Engineer: The site centers on a lone tryptophan, just ahead of an isoleucine and a run of prolines, in an NfeD-like C-terminal domain-containing protein from Actinomycetes.

This is the target: MSDPVVGLTGTLTSPIRGAGMLGEVLVAIRGGTELYIARAVEAIPAGTTVLVIGVNPGRIVDVVPWIPPPTPAETI

This is the starting antibody Fv: VH: QVQLQQPGAELVKPGASVRLSCKASGYTSTDYLIYWVRQRPGQGLQSIGGILTFVDFENFNERFKTKATLTVDKSSSIAYLQLNSLTSEDSAVYYCTRIVFRSYGTARFYWGQGTLVTVSA VL: DIQMTQTTSSLSASLGDRVTISCRASQDIKNALNWYQQKPDGTVKLLIYYANRLQSGVSSRFSGSGSGTDYSLTIKNLEQEDIATYFCQQPMQFLWTFGGGTKLEIK

In silico complex, binder last:
């Protein structure tokens, strides 16, 4: 049985400052919001939308950057 | 700039399997999502699932978990969707899509033209 | 799963009209909302991304609005080529979900 948090997205409330370093992510799950400890293979700033790709003991989730908000100057 | 090429049609018998291809052309990043969507006649769009290329992650809509297999040949930029144990319920247009993640927080969404799969005795 | 609802399944309008198509998400999707046009031949074209950003090459007669759970697509100065089905989609979570579509017909 897969953990229901896998495949969900959230917003980092504290940054991941480098590979394997810990931040925090707020995820909408179970009809509410829940805080998870987040780690990644790279630094990710707070406020970034991330995708949960794995779960580990201790409410630690592995995340990657997910569809980030567009920049105001980006056109094509 | 990126174009996704899919075969136009496939005719298959019930109980058989089919492997649908999706080839990217143009300049492409190595970091992307390949995502598959289907549309049965007269129906809306239904997600099948996707695979990320920059981490070892794939995930499926629950209804397709045993029906579908996703693979990517990164060297050729071809993604494959294999569908097993086909029934007439699987007759649909199958679209591949690609999301290319860019610097500065944007993503580009690309759609193939779709492959019409007809399951008929 | 995030459910996307388009309560109007079909809409009939006249050339030159302004029409608005609604889409509601079952939770806040933070403007992660795309609008697509699907022509009768099955071709799918992205019109609007991130709720209100016009895709390159799309007529400025199309616009998007909304936030949170409630979003709209507006088509002004309706033309014959606008006969199509319009879908909303959330790409916010890994499992994409789509509205049921709104079929636009010209009287």
């Amino acid at each position: 049985m897969s953990d229901p948090v896998v495949g969900l997205t959230g917003t980092l409330t504290s940054p991941i400052r480098g590979a394997g370093m810990l931040g925090e992510v707020l995820v909408a799950i179970r009809g509410g919001t829940e805080l998870y400890i987040a780690r990644a293979v790279e630094a990710i700033p707070a406020g970034t939308t991330v995708l949960v790709i794995g779960v580990n003991p201790g409410r630690i989730v592995d995340v990657v950057p997910w569809i980030p908000p567009p920049t105001p100057a980006e056109t094509i | 700039q990126v174009q996704l090429q899919q075969p136009g049609a496939e005719l298959v018998k019930p109980g058989a399997s089919v492997r649908l291809s999706c080839k990217a052309s143009g300049y492409t990043s190595t970091d992307y999502l390949i995502y598959w969507v289907r549309q049965r006649p007269g129906q809306g769009l239904q997600s099948i699932g996707g695979i990320l290329t920059f981490v070892d992650f794939e995930n499926f809509n629950e209804r397709f978990k045993t029906k579908a297999t996703l693979t990517v040949d990164k060297s050729s930029s071809i993604a494959y969707l294999q569908l097993n144990s086909l029934t007439s319920e699987d007759s649909a247009v199958y679209y591949c899509t690609r999301i290319v993640f860019r610097s500065y927080g944007t993503a580009r969404f690309y759609w193939g033209q779709g492959t019409l799969v007809t399951v008929s005795a | 799963d995030i459910q996307m609802t388009q309560t109007t399944s079909s809409l009939s309008a006249s050339l030159g009209d302004r029409v608005t198509i609604s889409c509601r998400a079952s939770q806040d999707i933070k403007n992660a909302l795309n609008w697509y046009q699907q022509k009768p031949d099955g071709t799918v074209k992205l019109l609007i991304y991130y709720a209100n950003r016009l895709q390159s090459g799309v007529s400025s007669r199309f616009s998007g609005s909304g936030s949170g759970t409630d979003y709209s697509l507006t088509i002004k100065n309706l033309e014959q080529e606008d006969i199509a089905t319009y879908f909303c989609q959330q790409p916010m979570q890994f499992l994409w979900t789509f509205g049921g579509g709104t079929k636009l017909e010209i009287k």

Analyst: All structures and outcomes here are computed rather than measured, so they may be mistaken. Numbering is sequential along each chain; HC and LC mark the heavy and light chains, and unmarked residues are the target's.

Engineer: The first trial changes HC arginine 102 to tyrosine and LC tyrosine 50 to phenylalanine. The arginine has no stable partner, while LC Tyr50 rests on Pro69 and Pro70. Does the pair help or hurt?

Analyst: Neither, by prediction, so the starting design stays. HC Tyr102 reaches Ile76, and LC Phe50 keeps both prolines, suggesting the hydroxyl is dispensable.

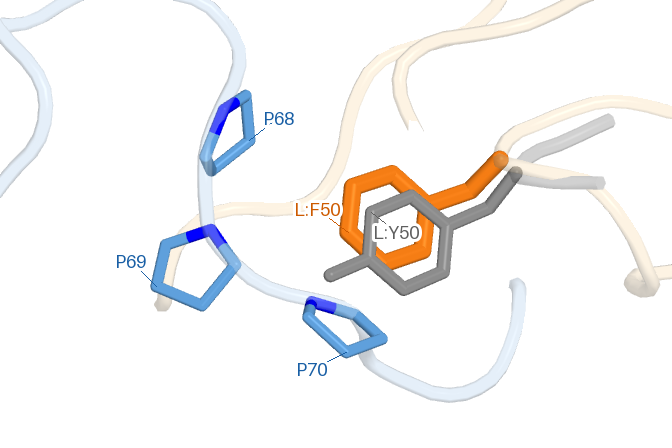
LC tyrosine 50 to phenylalanine beside Pro68, Pro69 and Pro70, with the old side chain gray, the new orange and the target blue. In every panel, a dashed line is a polar contact in that particular model; the text counts only contacts that most of the models share.

Engineer: Take HC glycine 105 to serine and HC arginine 108 to lysine. The glycine grazes Pro69, and the arginine holds nothing. Is weaker binding predicted?

Analyst: No, comparable binding is expected, and neither is kept. The serine brushes Pro68 and the lysine stays unengaged. HC Tyr104 gains Pro65 while LC Lys30 loses its hydrogen bond to Thr11, perhaps an even trade.

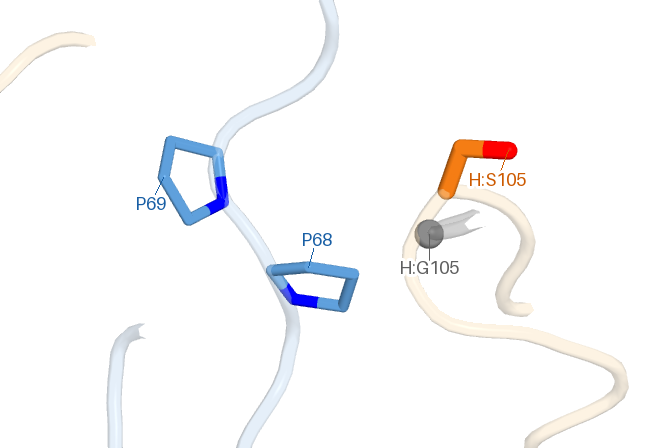
HC glycine 105 to serine, near Pro68 and Pro69.

Engineer: HC Leu33 only skims Trp66. Does HC leucine 33 to tryptophan, with the unengaged HC arginine 108 to glutamate, make the binder stickier?

Analyst: No, it is predicted to be far less sticky, and both are dropped. No reliable bound arrangement emerges, so contacts cannot explain it. The bulky ring or the charge reversal might disturb the loops.

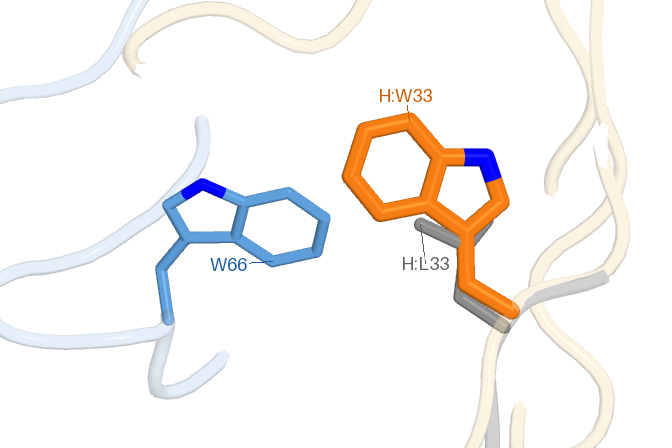
HC leucine 33 to tryptophan, with Trp66.

Engineer: HC Phe101 lies against Trp66, and HC Thr106 brushes Pro69, Pro70 and Thr71. What do HC phenylalanine 101 to valine and HC threonine 106 to valine do to affinity?

Analyst: Nothing meaningful in the model, so neither stays. HC Val101 just reaches Pro65, HC Val106 has no lasting contact, and the Thr11 bond goes. The phenyl ring appears replaceable.

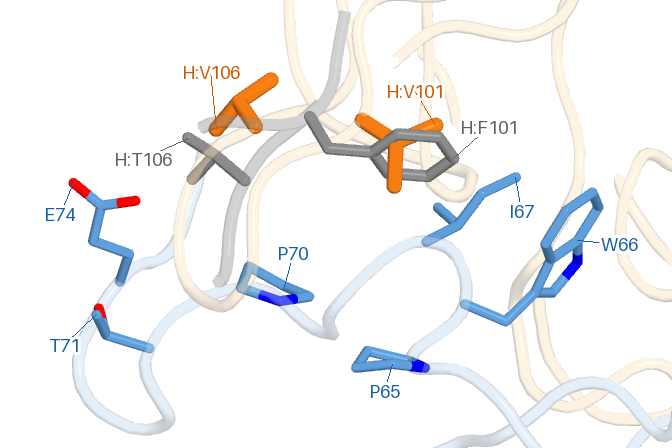
HC threonine 106 to valine and HC phenylalanine 101 to valine, around Pro65, Trp66, Pro70 and Thr71.

Engineer: Next come HC leucine 33 to tyrosine, at the edge of Trp66, and HC serine 103 to glycine, where the serine has no partner. Do they enhance binding?

Analyst: No, predicted binding is unaltered, and both are set aside. The tyrosine meets Trp66, so a ring can fit there, and the glycine grazes Pro68. The binder shifts, gaining Pro65 and Leu8 but losing the Thr11 bond and LC Tyr50's hold on Pro70, which may cancel out.

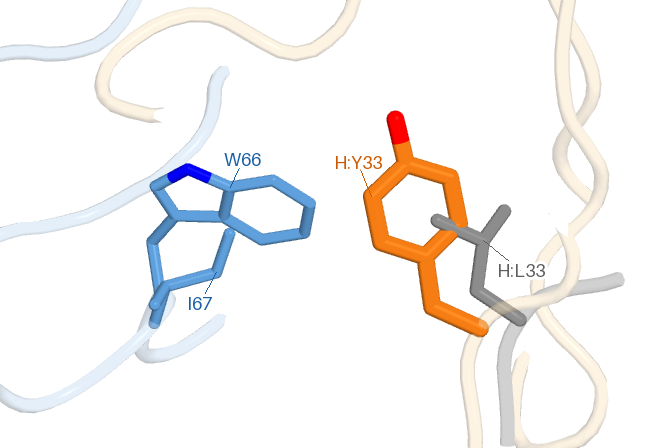
HC leucine 33 to tyrosine, beside Trp66 and Ile67.

Engineer: Now combine HC serine 103 to asparagine, HC glycine 105 to arginine, HC phenylalanine 109 to serine and LC phenylalanine 94 to isoleucine. HC Ser103 is free, the glycine skims Pro69, HC Phe109 skims Ile67, and LC Phe94 sits against Gly7, Leu51 and Trp66. Is affinity enhanced?

Analyst: No, computed affinity is diminished, so the starting design stands. The asparagine and arginine make only glancing contacts, HC Ser109 disengages, and LC Ile94 misses Trp66. The binder moves, and LC Pro91 loses its backbone hydrogen bond to Trp66. A looser grip on that tryptophan is a plausible cause, though no replacement is isolated.

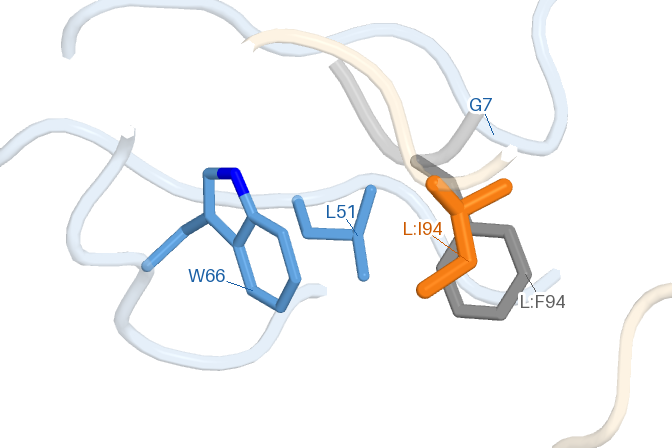
LC phenylalanine 94 to isoleucine, among Gly7, Leu51 and Trp66.

Engineer: Consider LC alanine 32 to tryptophan and LC serine 56 to leucine. Neither old residue engages the target. Does this help or hurt?

Analyst: It is predicted to help, and this becomes the best design so far. LC Trp32 spans Thr49, Trp66, Ile67 and Pro69, while LC Leu56 remains unengaged. HC Phe101 adds Pro68 and HC Arg102 forms a salt bridge with Glu42, though the Thr11 bond goes. The large ring may bury surface that alanine cannot reach, but the gain belongs to the pair.

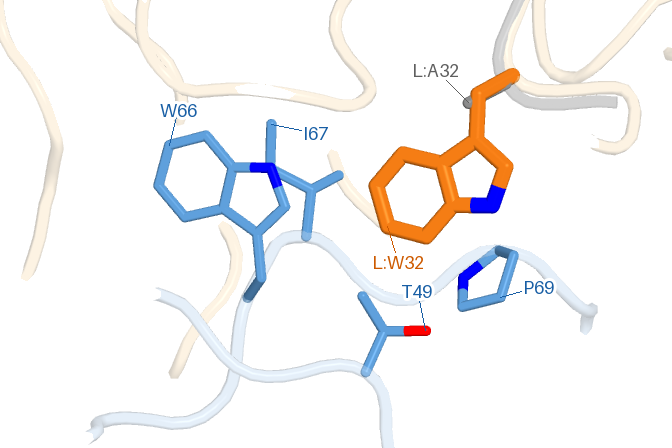
LC alanine 32 to tryptophan, with Thr49, Trp66, Ile67 and Pro69.

Engineer: LC Arg53 lightly touches Pro70. Is weaker binding predicted for LC arginine 53 to tyrosine?

Analyst: No, better binding is predicted, and the replacement is carried forward. The tyrosine settles onto Pro70, while LC Trp32 trades Thr49 and Trp66 for Pro68. Aromatic faces suit proline rings, and fuller coverage of Pro70 probably helps here.

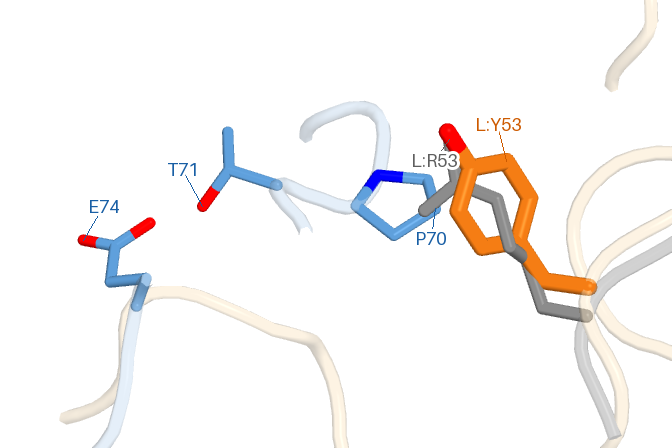
LC arginine 53 to tyrosine, near Pro70, Thr71 and Glu74.

Engineer: HC Ala107 now grazes Ile67, and HC Phe109 presses against it. Do HC alanine 107 to proline and HC phenylalanine 109 to tyrosine make the binder stickier?

Analyst: Yes, stickier in the model, and both are kept. The proline nestles against Ile67 and Pro68, the tyrosine eases away from Ile67, and LC Trp32 regains Thr49. Added nonpolar contact and a stiffer loop could explain the joint gain.

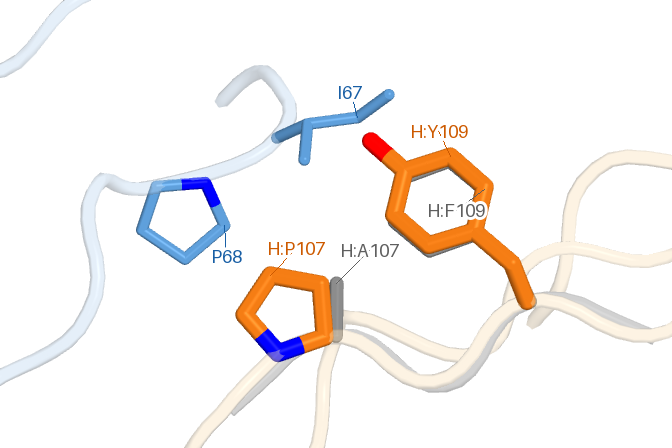
HC alanine 107 to proline and HC phenylalanine 109 to tyrosine, beside Ile67 and Pro68.

Engineer: Next are HC asparagine 59 to leucine, HC serine 103 to arginine, LC proline 91 to leucine and LC methionine 92 to phenylalanine. The asparagine brushes Val6 and Gly7, and the serine is free. Both LC residues make backbone hydrogen bonds to Trp66, the methionine also to Thr9. What happens to affinity?

Analyst: Predicted affinity rises, and all four enter the best design so far. HC Leu59 covers Val6, HC Arg103 pairs with Glu42, and LC Leu91 adds Ile67 while keeping its bond. LC Phe92 retains only the Thr9 bond. Hydrophobic burial and charge pairing may both contribute.

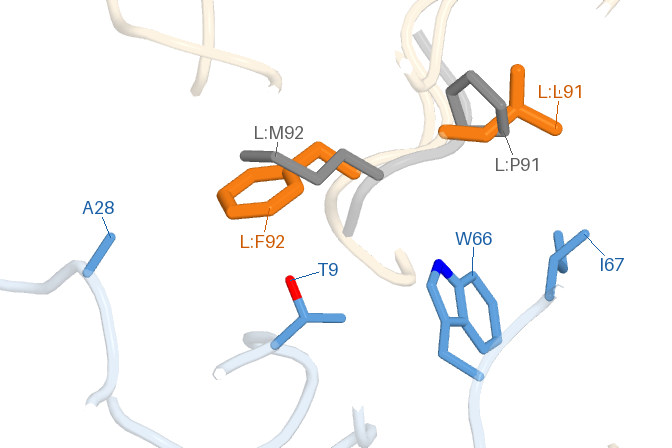
LC methionine 92 to phenylalanine and LC proline 91 to leucine, with Thr9, Ala28, Trp66 and Ile67.

Engineer: HC Arg102 now skims Pro68, while LC Leu91 holds Trp66 and Ile67. Do HC arginine 102 to tyrosine and LC leucine 91 to proline enhance binding?

Analyst: No, they reduce predicted binding and are discarded. The tyrosine finds no partner, and the proline keeps the bond but loses Ile67. HC Val55 also releases Ile53 and Val64, and HC Phe101 leaves Trp66. The same tyrosine is tolerated in the first trial, so losing the leucine is the likelier cause.

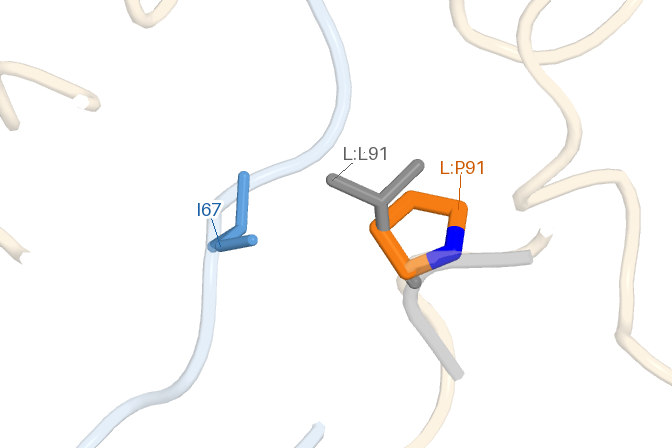
LC leucine 91 to proline, next to Ile67.

Engineer: HC Phe101 lies along Trp66, Ile67 and Pro68, and the framework's LC Tyr49 meets Pro70. With HC phenylalanine 101 to asparagine and LC tyrosine 49 to phenylalanine, is affinity enhanced?

Analyst: No, it is computed to be comparable, and neither is adopted. LC Phe49 keeps Pro70. The asparagine disengages, but HC Tyr32 moves onto Trp66 and Ile67 and bonds to Pro65's backbone, possibly compensating.

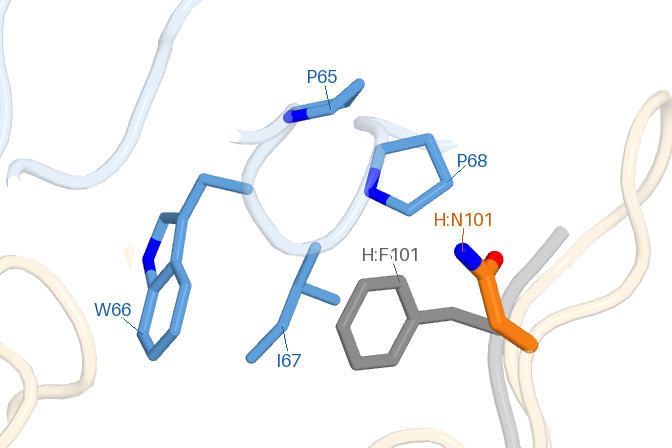
HC phenylalanine 101 to asparagine, along Pro65 through Pro68.

Engineer: HC Arg103 has the Glu42 salt bridge, and LC Phe92 the backbone bond to Thr9. Do HC arginine 103 to serine and LC phenylalanine 92 to tyrosine help or hurt?

Analyst: Neither, the predictions say, so the design is unchanged. The bridge disappears, while the tyrosine leans on Thr9 and makes backbone bonds to both Thr9 and Trp66. Either the bridge is worth little or those contacts offset it.

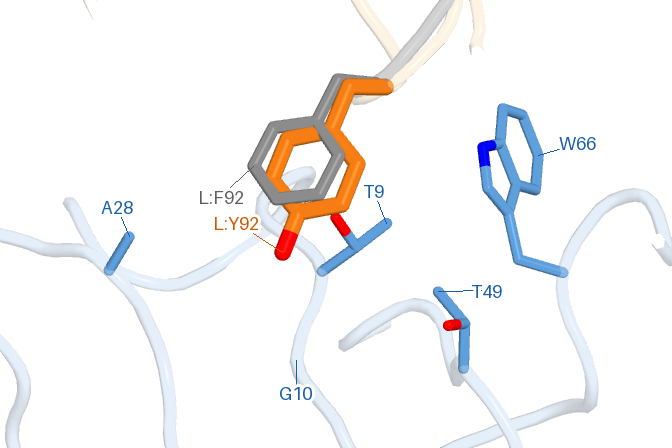
LC phenylalanine 92 to tyrosine, near Thr9, Thr49 and Trp66.

Engineer: Take HC glycine 105 to lysine, HC proline 107 to glycine, LC tryptophan 32 to tyrosine and LC tyrosine 53 to histidine. HC Gly105 grazes Pro68 and Glu74, HC Pro107 meets Ile67 and Pro68, and LC Tyr53 covers Pro70. LC Trp32 spans Thr49, Trp66, Ile67 and Pro69, bonding to Ile67's backbone. Is weaker binding predicted for this variant?

Analyst: No, similar binding is expected, and none is retained. LC Tyr32 preserves everything but Pro69, and the histidine keeps Pro70, so other rings seem to serve. The lysine stays peripheral. HC Gly107 and LC Leu91 have less hold on Ile67, perhaps balanced by HC Thr106 reaching Pro70.

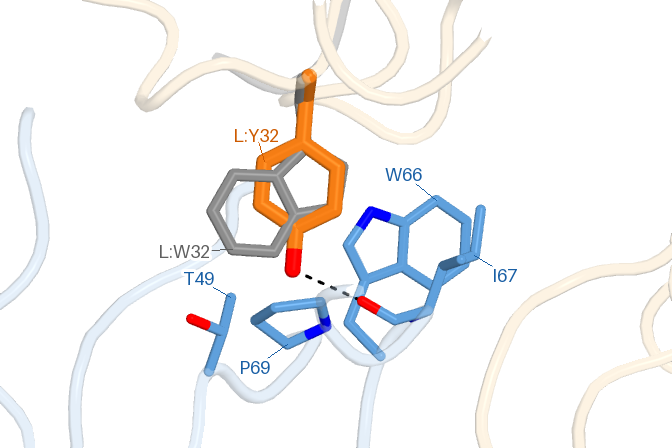
LC tryptophan 32 to tyrosine, among Thr49, Trp66, Ile67 and Pro69.

Engineer: Does HC glycine 105 to leucine alone, at the fringe of Pro68 and Glu74, make the binder stickier?

Analyst: No, it is modelled as about equally sticky, so glycine stays. Leucine merely brushes the same residues, suggesting there is no pocket to fill. HC Phe101 loses Trp66 and HC Pro107 loses Ile67 without apparent cost.

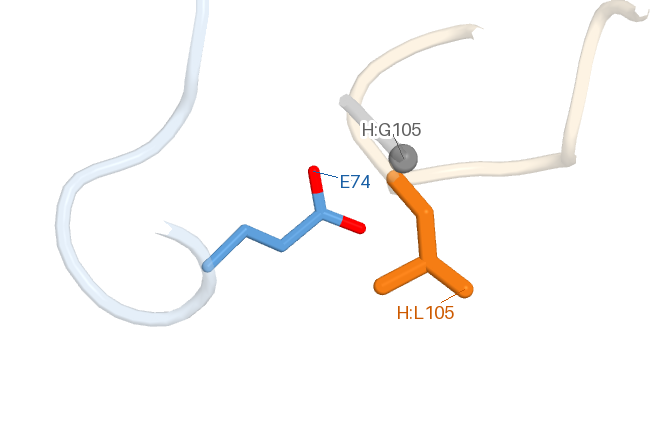
HC glycine 105 to leucine, near Glu74.

Engineer: HC Tyr104 skims Glu74, and LC Tyr53 rests on Pro70. What do HC tyrosine 104 to phenylalanine and LC tyrosine 53 to arginine do to affinity?

Analyst: Predicted affinity holds steady, and neither is kept. The phenylalanine has no stable contact. The arginine now lies against Pro70 and bonds to Thr71's backbone, so covering that proline may matter more than having a ring.

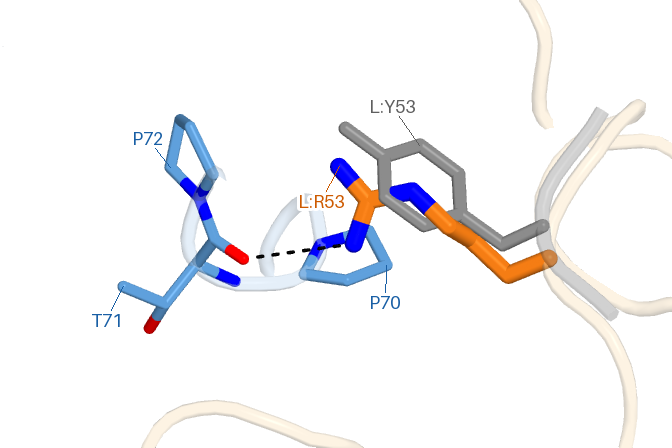
LC tyrosine 53 to arginine, beside Pro70, Thr71 and Pro72.

Engineer: Which design is best overall?

Analyst: The one carrying HC Leu59, HC Arg103, HC Pro107 and HC Tyr109 with LC Trp32, LC Tyr53, LC Leu56, LC Leu91 and LC Phe92. Its interface is confidently modelled, and it is predicted to bind far better than the start: VH: QVQLQQPGAELVKPGASVRLSCKASGYTSTDYLIYWVRQRPGQGLQSIGGILTFVDFELFNERFKTKATLTVDKSSSIAYLQLNSLTSEDSAVYYCTRIVFRRYGTPRYYWGQGTLVTVSA VL: DIQMTQTTSSLSASLGDRVTISCRASQDIKNWLNWYQQKPDGTVKLLIYYANYLQLGVSSRFSGSGSGTDYSLTIKNLEQEDIATYFCQQLFQFLWTFGGGTKLEIK

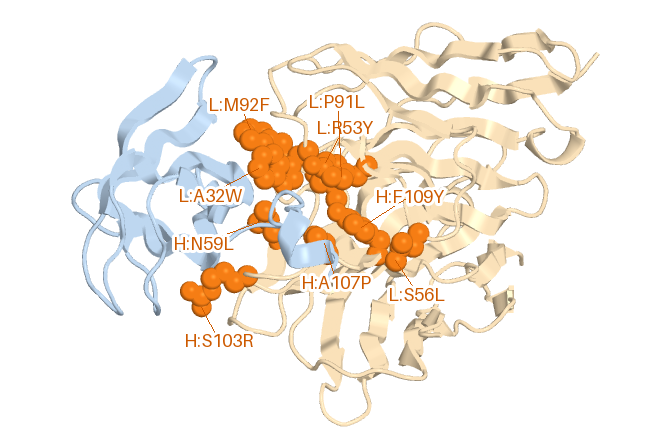
The whole final complex, with the target pale blue, the binder pale orange and the changed side chains as orange spheres.

Engineer: What does this target want from a binder?

Analyst: The predictions favor nonpolar coverage from Trp66 through Pro70. That means a large aromatic that can donate a hydrogen bond at LC 32, leucine at LC 91, rings at LC 49 and LC 50, and a side chain covering Pro70 at LC 53. Proline suits HC 107 without seeming essential. Hydrophobic HC Val55, HC Phe57, HC Leu59 and LC Phe94 cover the patch of Val6, Leu51, Ile53 and Val64, while LC backbone bonds hold Gly7, Thr9 and Trp66.

HC 101 and HC 105 tolerate variety, and the Glu42 bridge looks optional. The predictions discourage returning LC 91 to proline, losing the rings at LC 94 and HC 109, and pairing HC Trp33 with HC Glu108, though each warning comes from combined replacements.